Client: The target is a D,D-heptose 1,7-bisphosphate phosphatase from the Bacteroidota/Chlorobiota group: MTRAVFLDRDGTINKEVNYLTRIEDLVIPEDVPPTLKRFKDLGFLNIIITNQSGIARGYLTTDALAEINSEIRRRLFGFYGQELIDAVYFSPFHPNGSIPEYKISSNCRKPGTGMIDRAVKEFDIDLSGSFLIGDSYSDMLCAQNAGVRSILLLAGHGQSAYKKCIEDNIQIDFFTEKISGSIMFIERKIKSDKFDKSHS

The starting binder is a nanobody: DVQLVESGGGLVQAGGSLRLSCAASGFTVSSSNMYWGRQAPGKGREWVSGIMGSDGYAAYASSVKGRFTISRDNAKNTLYLQMNNLKPEDTALYYCARLGYGYGGDRIYWGQGTQVTVSS

Computed backbone of the complex, before any changes:
Amino acid sequence: MTRAVFLDRDGTINKEVNYLTRIEDLVIPEDVPPTLKRFKDLGFLNIIITNQSGIARGYLTTDALAEINSEIRRRLFGFYGQELIDAVYFSPFHPNGSIPEYKISSNCRKPGTGMIDRAVKEFDIDLSGSFLIGDSYSDMLCAQNAGVRSILLLAGHGQSAYKKCIEDNIQIDFFTEKISGSIMFIERKIKSDKFDKSHS
Amino acid sequence: DVQLVESGGGLVQAGGSLRLSCAASGFTVSSSNMYWGRQAPGKGREWVSGIMGSDGYAAYASSVKGRFTISRDNAKNTLYLQMNNLKPEDTALYYCARLGYGYGGDRIYWGQGTQVTVSS
């Protein structure tokens, strides 16, 4: 079975700009490419799972989303000459959207686990050996619902997400300001996972 | 009905050359992110080279830089990998791949592969 790092897009891979719709507004923090490279070197799949309710609200089309995600892949590829993102899953749905085909409540949208469930089927993922990194309450609750270890980024929405998670007793396995801070935690957990399997 | 069909593999002596082809149908190679990967016996699959659909930017794994060249022929809708100065360490099953877009996201889709064996 394969292990994955599930990653929110906005506020995790790229800086949060409240409905990224234009490539010129795209900013990828400097520590993101080398961190994703390290995850690949450790044997993980890097899988983006992103709520894109802007599609349901009519702020962007699925074609525009594909163009933005392609630019993210191009910039990341340029750092090491290799693909750093193995898959992207998105949810276009929101019950309060304006576009009829996307105006629904769906388990695909985080904190629902639908995007993770599809990735598990497609890639045969071991969730117990996997992680989810995000900056929001819905990311942390999604990780809990899926039984995946969670890492909260405190930049962006992370401070308010932390407070709400404490109030609602939502488990957070690790906190860090920058995604690069997650590397030590993940390396430690890999070592612990190997010890547990060798003694079971 | 999207298909990737690799060909051009075979047995070659060290120092030799081969050109791999990936005939594509159901999508346009020149506007797609396209890749070559390989898997040696007992090892995981690794990236060899990629070419971006948006601007034609090409990049290579450090182990093949200067020896391998990725290219495409838009008229034939075909991706190529020119492999020069082959080494026994290049022995592997070579896969063509593309970035595919669909409902719910995108994925890397792999072909069936073509065997390259480099004898010393």
């Amino acid at each position: 079975m394969t292990r994955a790092v599930f990653l929110d897009r906005d506020g995790t891979i790229n800086k949060e700009v409240n409905y990224l719709t234009r490539i010129e507004d795209l900013v990828i923090p400097e520590d993101v490419p080398p961190t994703l490279k390290r995850f690949k070197d450790l044997g993980f799949l890097n899988i983006i799972i992103t709520n894109q309710s802007g599609i349901a609200r009519g702020y962007l089309t699925t074609d525009a989303l594909a163009e933005i995600n392609s630019e993210i892949r191009r910039r990341l590829f340029g750092f090491y000459g290799q693909e750093l993102i193995d898959a992207v899953y998105f949810s276009p749905f929101h019950p309060n959207g304006s576009i009829p085909e996307y105006k629904i409540s769906s388990n695909c949208r985080k904190p629902g686990t639908g995007m993770i469930d599809r990735a598990v089927k497609e890639f045969d993922i071991d969730l117990s050996g996997s992680f989810l990194i995000g900056d929001s309450y819905s990311d942390m609750l999604c990780a809990q619902n899926a039984g995946v270890r969670s890492i909260l980024l405190l930049a962006g929405h992370g401070q308010s997400a932390y407070k709400k998670c404490i109030e609602d007793n939502i488990q957070i396995d690790f906190f860090t300001e920058k995604i690069s801070g997650s590397i030590m935690f993940i390396e430690r957990k890999i070592k612990s996972d190997k010890f547990d399997k060798s003694h079971s | 009905d999207v298909q990737l069909v690799e060909s051009g593999g075979g047995l070659v002596q060290a120092g030799g050359s081969l050109r791999l082809s990936c005939a594509a149908s159901g999508f346009t190679v020149s506007s797609s992110n396209m890749y070559w990967g390989r898997q040696a016996p007992g090892k995981g699959r690794e990236w060899v080279s990629g070419i971006m659909g948006s601007d034609g930017y090409a990049a290579y794994a450090s182990s093949v830089k200067g020896r391998f060249t990725i290219s495409r022929d838009n008229a034939k809708n075909t991706l190529y990998l020119q492999m020069n100065n082959l080494k026994p360490e290049d022995t592997a099953l070579y896969y063509c791949a593309r970035l595919g877009y669909g409902y719910g996201g995108d994925r890397i889709y792999w072909g069936q592969g073509t065997q390259v064996t480099v004898s010393s």

How does it sit?

Consultant: All structures and outcomes here are computed rather than measured. Numbering runs sequentially along each chain, without an antibody scheme.

In the binder's CDR3 loop, Gly104 and Asp106 pair backbone to backbone with target strand residues Phe90 and Val88. Binder Asp106 and Arg107 form salt bridges with target Arg73 and Glu122, respectively. Tyr35 in CDR1, with Met52 and Ala59 in CDR2, gathers around Phe77 on a target helix.

Client: What happens in CDR3 with glycine 104 to tyrosine and aspartate 106 to phenylalanine?

Consultant: The variant scores far below the starting design, our first reference. No reliable pose emerges. Phenylalanine cannot keep the salt bridge to target Arg73, a plausible cost, but either substitution could be responsible.

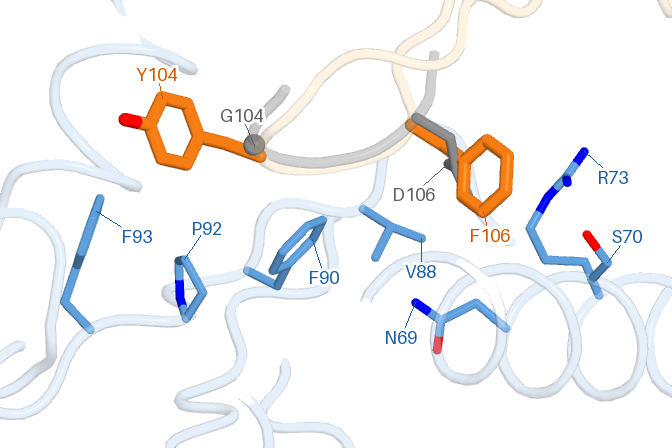
Glycine 104 to tyrosine and aspartate 106 to phenylalanine, old side chains gray and new orange, with target Arg73, Val88 and Phe90 in blue. Each close-up shows one of several predicted models, with close polar atoms joined by dashes; the discussion ignores those that don't recur across predictions.

Client: And tyrosine 57 to aspartate, glycine 105 to alanine and isoleucine 108 to valine?

Consultant: That ranks far lower. In the reference, binder Tyr57 rests against target Gly78, Ile108 meets target Glu83, and Gly105 skims the strand. The variant's placement is uncertain, so contacts cannot explain the drop.

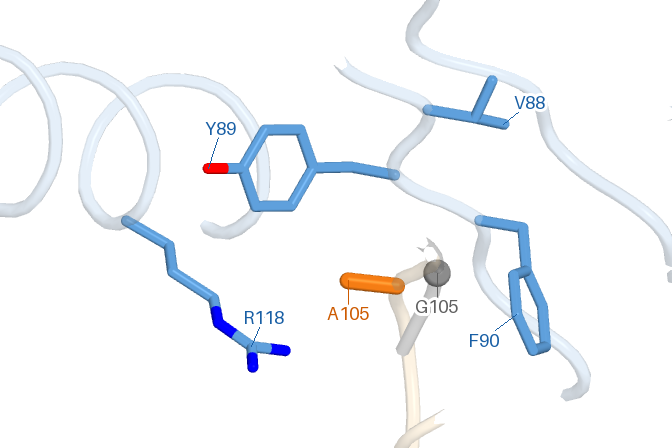
Glycine 105 to alanine beside target Val88, Tyr89 and Phe90.

Client: What about aspartate 106 to arginine alone?

Consultant: The predicted effect is strongly negative. There is no dependable pose, but the likely cause is replacing the acidic partner of target Arg73 with a longer side chain that repels it.

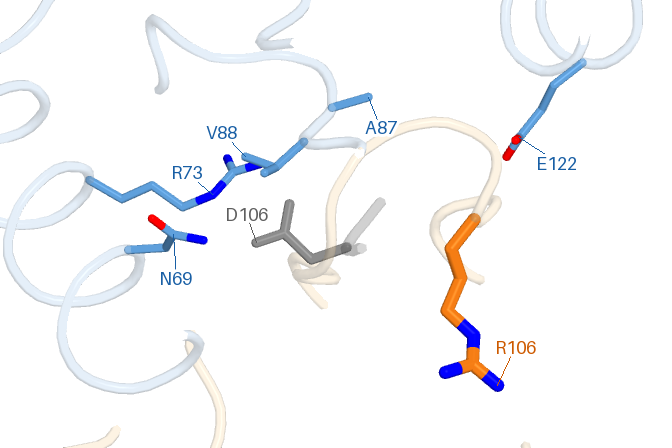
Aspartate 106 to arginine, overlaid on the reference pose near target Arg73 and Val88.

Client: And glycine 104 to leucine?

Consultant: It outperforms the start in silico and becomes the reference. Leu104 keeps the backbone hydrogen bond to target Phe90 and adds packing against Phe90, Pro92 and Phe93. Covering this hydrophobic patch, which glycine has no side chain to reach, probably explains the gain.

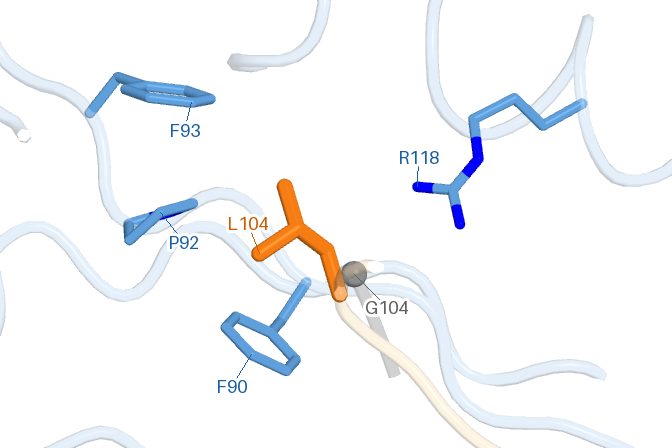
Glycine 104 to leucine beside target Phe90, Pro92 and Phe93.

Client: What does alanine 59 to phenylalanine do in CDR2?

Consultant: The modelled interaction gets much weaker, with no trustworthy pose. Alanine's methyl group already meets target Phe77, so there may be too little room for a ring.

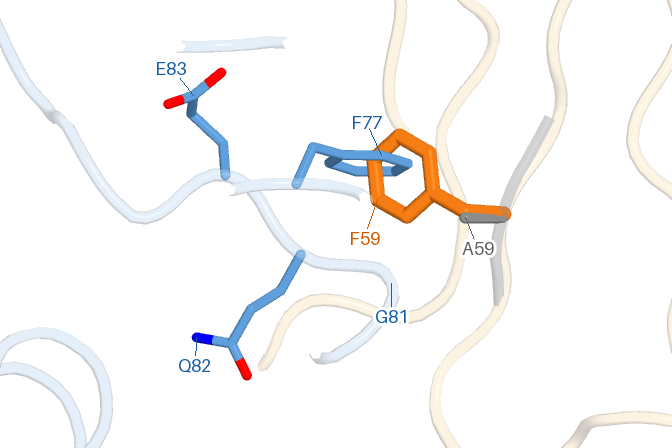
Alanine 59 to phenylalanine, overlaid on the reference pose near target Phe77 and Glu83.

Client: How about leucine 104 to glycine with arginine 107 to leucine?

Consultant: This ranks far below the reference and cannot be placed reliably. It removes the leucine covering the hydrophobic patch and the arginine lying against target Ala87 and Phe123. Since the starting design holds a pose with Gly104, losing Arg107 probably contributes.

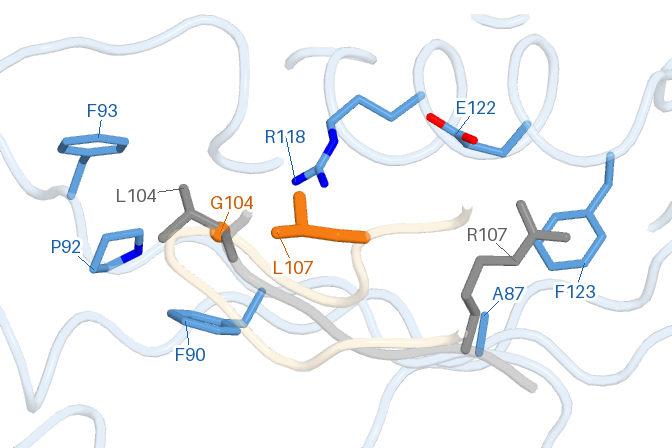
Leucine 104 to glycine and arginine 107 to leucine, with target Phe90, Phe93, Glu122 and Phe123.

Client: And glycine 105 to threonine with aspartate 106 to glutamate?

Consultant: The predicted effect is positive, and both enter the reference. Thr105 hydrogen-bonds to the target's Val88 backbone and leans on its Tyr89. The longer Glu106 retains the salt bridge to target Arg73 and the backbone pairing, and reaches target Asn69 with a hydrogen bond. Either substitution could supply the gain.

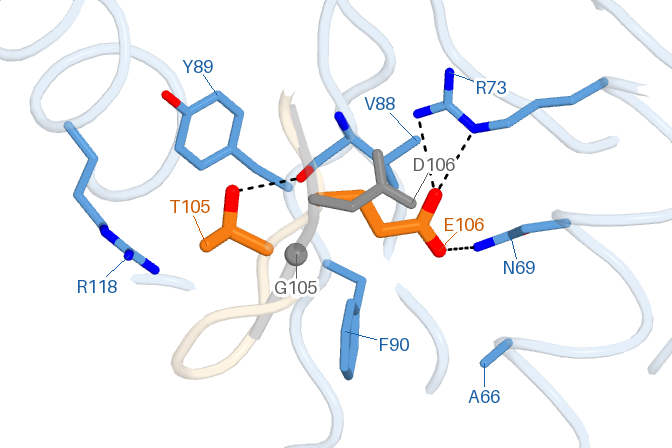
Glycine 105 to threonine and aspartate 106 to glutamate, with target Asn69, Arg73, Val88 and Tyr89.

Client: What of serine 54 to arginine, threonine 105 to glycine and arginine 107 to leucine?

Consultant: The variant underperforms in silico. Arg54 in CDR2 gains a salt bridge to target Glu71, but Gly105 gives up threonine's hydrogen bond and packing. Leu107 still touches target Glu122 and Phe123, with no charge to offer the glutamate. The CDR3 losses seem to outweigh the new bridge.

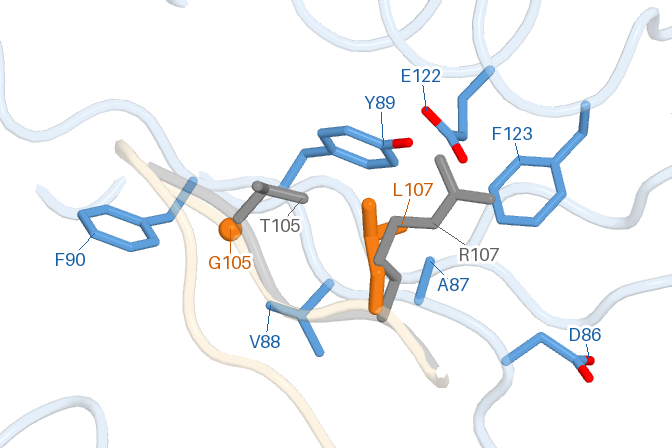
Threonine 105 to glycine and arginine 107 to leucine, with target Val88, Tyr89, Glu122 and Phe123.

Client: And tyrosine 57 to aspartate, alanine 59 to valine and threonine 105 to phenylalanine?

Consultant: Together they score far below the reference. Asp57 trades packing on target Arg74 and Gly78 for a salt bridge to Arg74, while Val59 still meets target Phe77. Phe105 stays against target Tyr89 but lacks the hydroxyl that bonded to the strand. Lost packing, the missing bond or crowding could each matter.

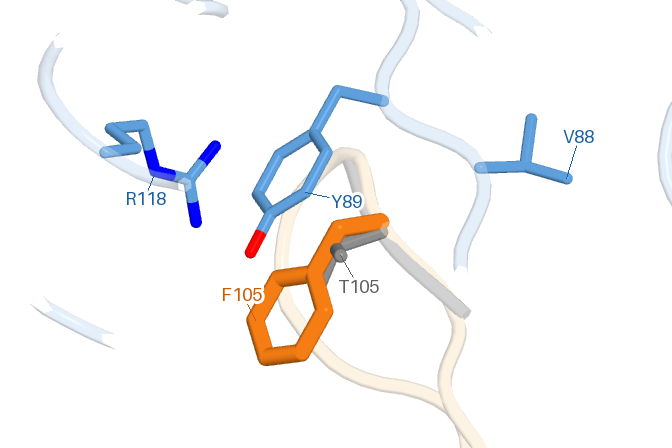
Threonine 105 to phenylalanine beside target Val88, Tyr89 and Arg118.

Client: What about tyrosine 35 to asparagine and tyrosine 57 to asparagine?

Consultant: The modelled interaction becomes far weaker. Tyr35 lies against target Phe77 and Glu83 and hydrogen-bonds to the latter, whereas Asn35 hardly reaches Glu83. Asn57 keeps no lasting contact. Asparagine appears too short to replace these rings, though their shares of the loss are unresolved.

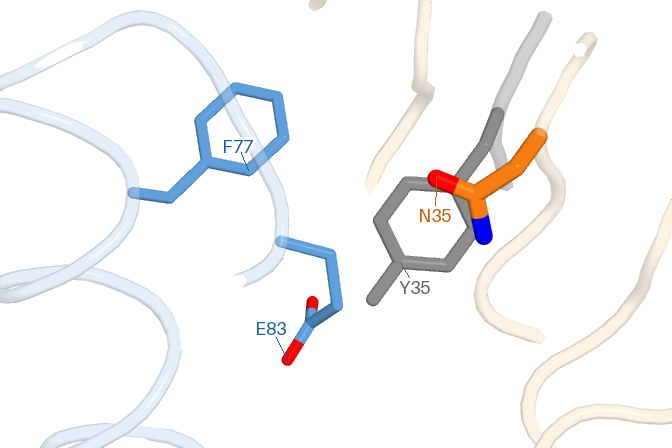
Tyrosine 35 to asparagine beside target Phe77 and Glu83.

Client: And alanine 59 to methionine with arginine 107 to glutamine?

Consultant: That ranks lower. Met59 touches target Arg74 as well as Phe77, but binder Tyr57 loses contact with target Gly78. Neutral Gln107 sits against target Ala87, Glu122 and Phe123 without the salt bridge. The added packing apparently fails to compensate.

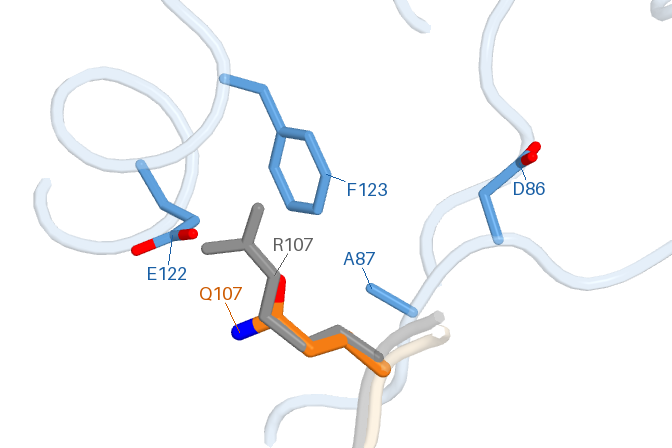
Arginine 107 to glutamine beside target Ala87, Glu122 and Phe123.

Client: How do alanine 59 to isoleucine, glutamate 106 to glutamine and arginine 107 to lysine fare?

Consultant: They underperform by a wide margin in silico. Lys107 preserves the bridge to target Glu122, but Gln106 offers target Arg73 only hydrogen bonds. Ile59 contacts target Phe77 and Gly78, while binder Met52 loses its contact with Phe77. Both the missing charge and the extra bulk are plausible causes.

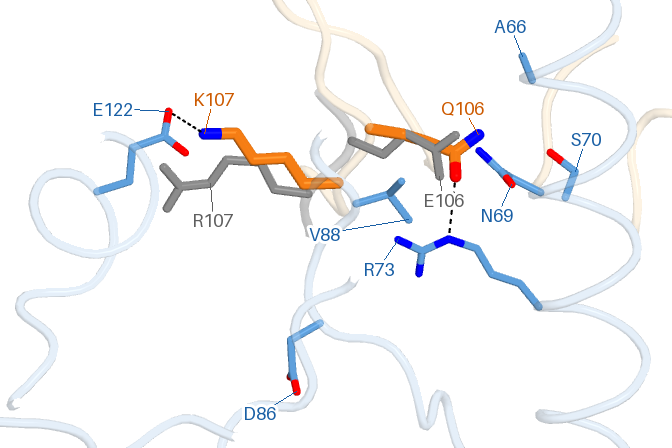
Glutamate 106 to glutamine and arginine 107 to lysine, with target Arg73, Val88 and Glu122.

Client: And methionine 52 to phenylalanine, serine 54 to arginine and tyrosine 103 to proline?

Consultant: This variant scores above the reference and replaces it. Phe52 covers target Arg74 and Phe77 as methionine does, perhaps fitting better with its flat ring. Pro103 keeps a backbone hydrogen bond to target Arg118 and may stiffen CDR3. Arg54 finds no consistent partner, while binder Asn33 gains a hydrogen bond to target Ser70. No single substitution can take the credit.

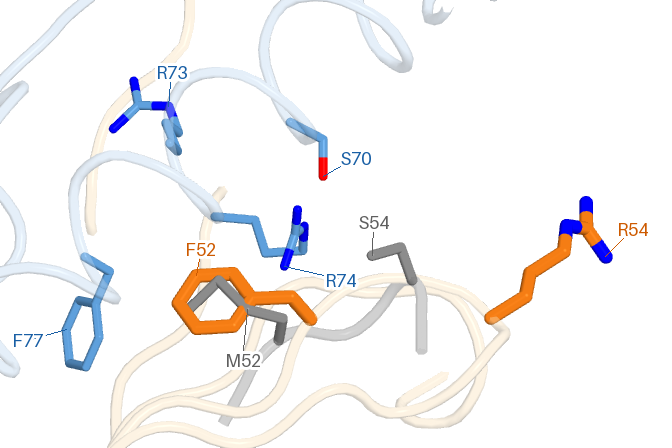
Methionine 52 to phenylalanine and serine 54 to arginine, with target Ser70, Arg74 and Phe77.

Client: What does glutamate 106 to aspartate do?

Consultant: It ranks about level, so the reference keeps Glu106. Aspartate loses contact with target Asn69 but retains the Arg73 bridge and Val88 pairing. Charge thus seems more important than length, which hints that Thr105 supplies the earlier joint gain.

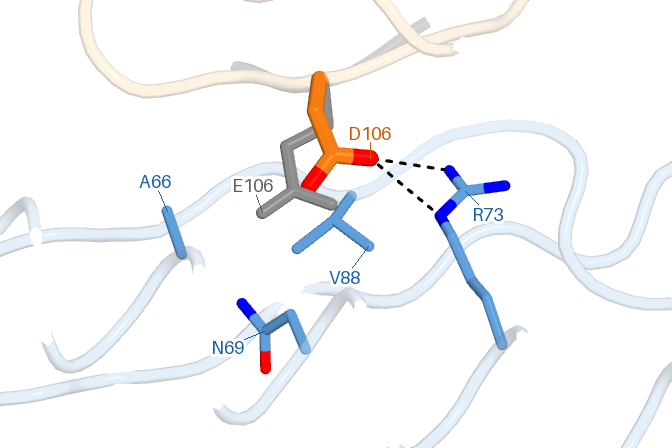
Glutamate 106 to aspartate beside target Asn69, Arg73 and Val88.

Client: And proline 103 to tyrosine with threonine 105 to arginine?

Consultant: The predicted effect is roughly neutral, and the reference stands. Either residue at 103 bonds to target Arg118 through its backbone. Arg105 loses threonine's hydrogen bond but still meets target Tyr89, and bridges to target Glu122 as binder Arg107 loses that bridge. This looks like an exchange of partners without net benefit.

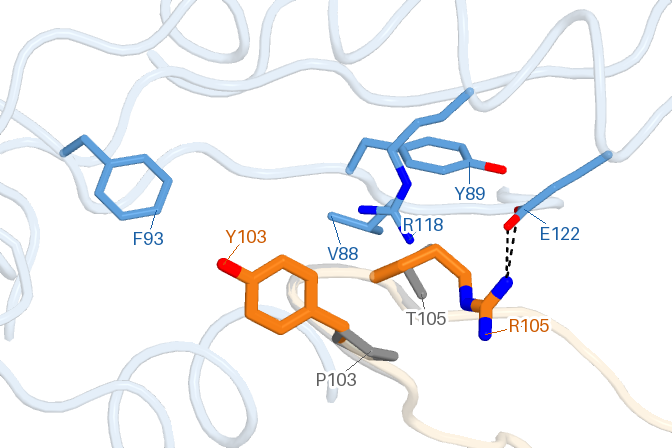
Proline 103 to tyrosine and threonine 105 to arginine, with target Tyr89, Arg118 and Glu122.

Client: What about alanine 59 to tyrosine and glutamate 106 to phenylalanine?

Consultant: The pair ranks far lower. Tyr59 hydrogen-bonds to target Arg74, and Phe106 spreads over target Leu65, Ala66, Asn69, Val88 and Phe90. Yet the Arg73 salt bridge is gone and binder position 59 is bulky again, either of which may outweigh the new contacts.

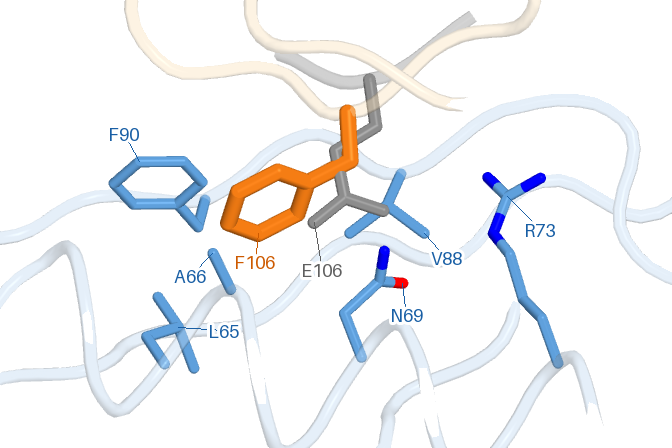
Glutamate 106 to phenylalanine beside target Leu65, Asn69, Arg73 and Phe90.

Client: And tyrosine 57 to glutamate, leucine 104 to aspartate and glutamate 106 to threonine?

Consultant: The predicted effect is large and negative, with no credible pose. The variant removes the ring against target Arg74, offers a charge to the hydrophobic patch and takes away target Arg73's acidic partner. Any of these could contribute.

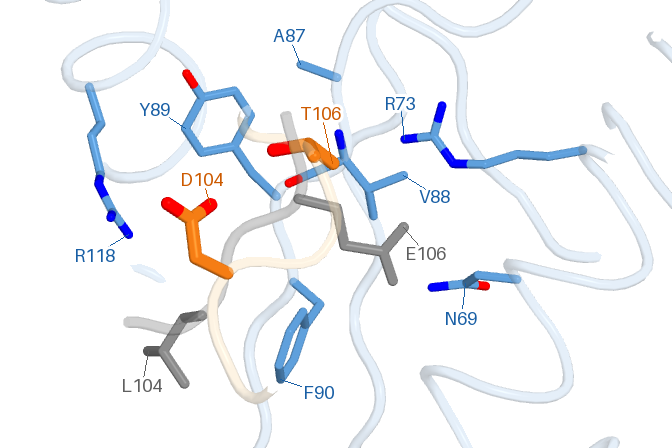
Leucine 104 to aspartate and glutamate 106 to threonine, overlaid on the reference pose near target Arg73, Val88 and Phe90.

Client: Which design ranks highest overall?

Consultant: The one carrying Phe52, Arg54, Pro103, Leu104, Thr105 and Glu106. It scores far above the start, with a confidently predicted interface. Its sequence is: DVQLVESGGGLVQAGGSLRLSCAASGFTVSSSNMYWGRQAPGKGREWVSGIFGRDGYAAYASSVKGRFTISRDNAKNTLYLQMNNLKPEDTALYYCARLGYGPLTERIYWGQGTQVTVSS

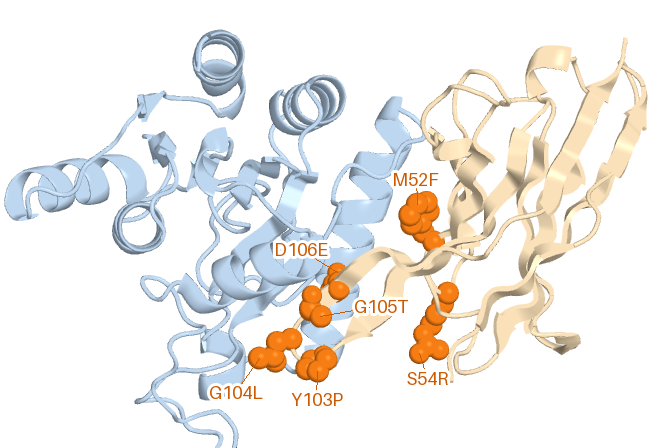
The final complex, target pale blue and binder pale orange, with side chains that differ from the start as orange spheres.

Client: So what does this target want from a binder?

Consultant: The predictions favor a CDR3 that pairs with the target backbone at Val88 and Phe90. The clearest side-chain preferences are leucine at binder 104, covering target Phe90, Pro92 and Phe93, and either acid at binder 106, facing target Arg73.

Combined substitutions give less certain support to threonine at binder 105 against target Tyr89, and a positive charge, such as binder Arg107, near target Glu122. They also favor binder Tyr35, Phe52 and Tyr57 around target Arg74, Phe77 and Glu83.

The predictions favor keeping alanine at 59, since every variant with something larger ranks lower. They argue against removing or reversing the charge at 106, placing a neutral residue at 107, or swapping the tyrosines at 35 and 57 for smaller polar residues.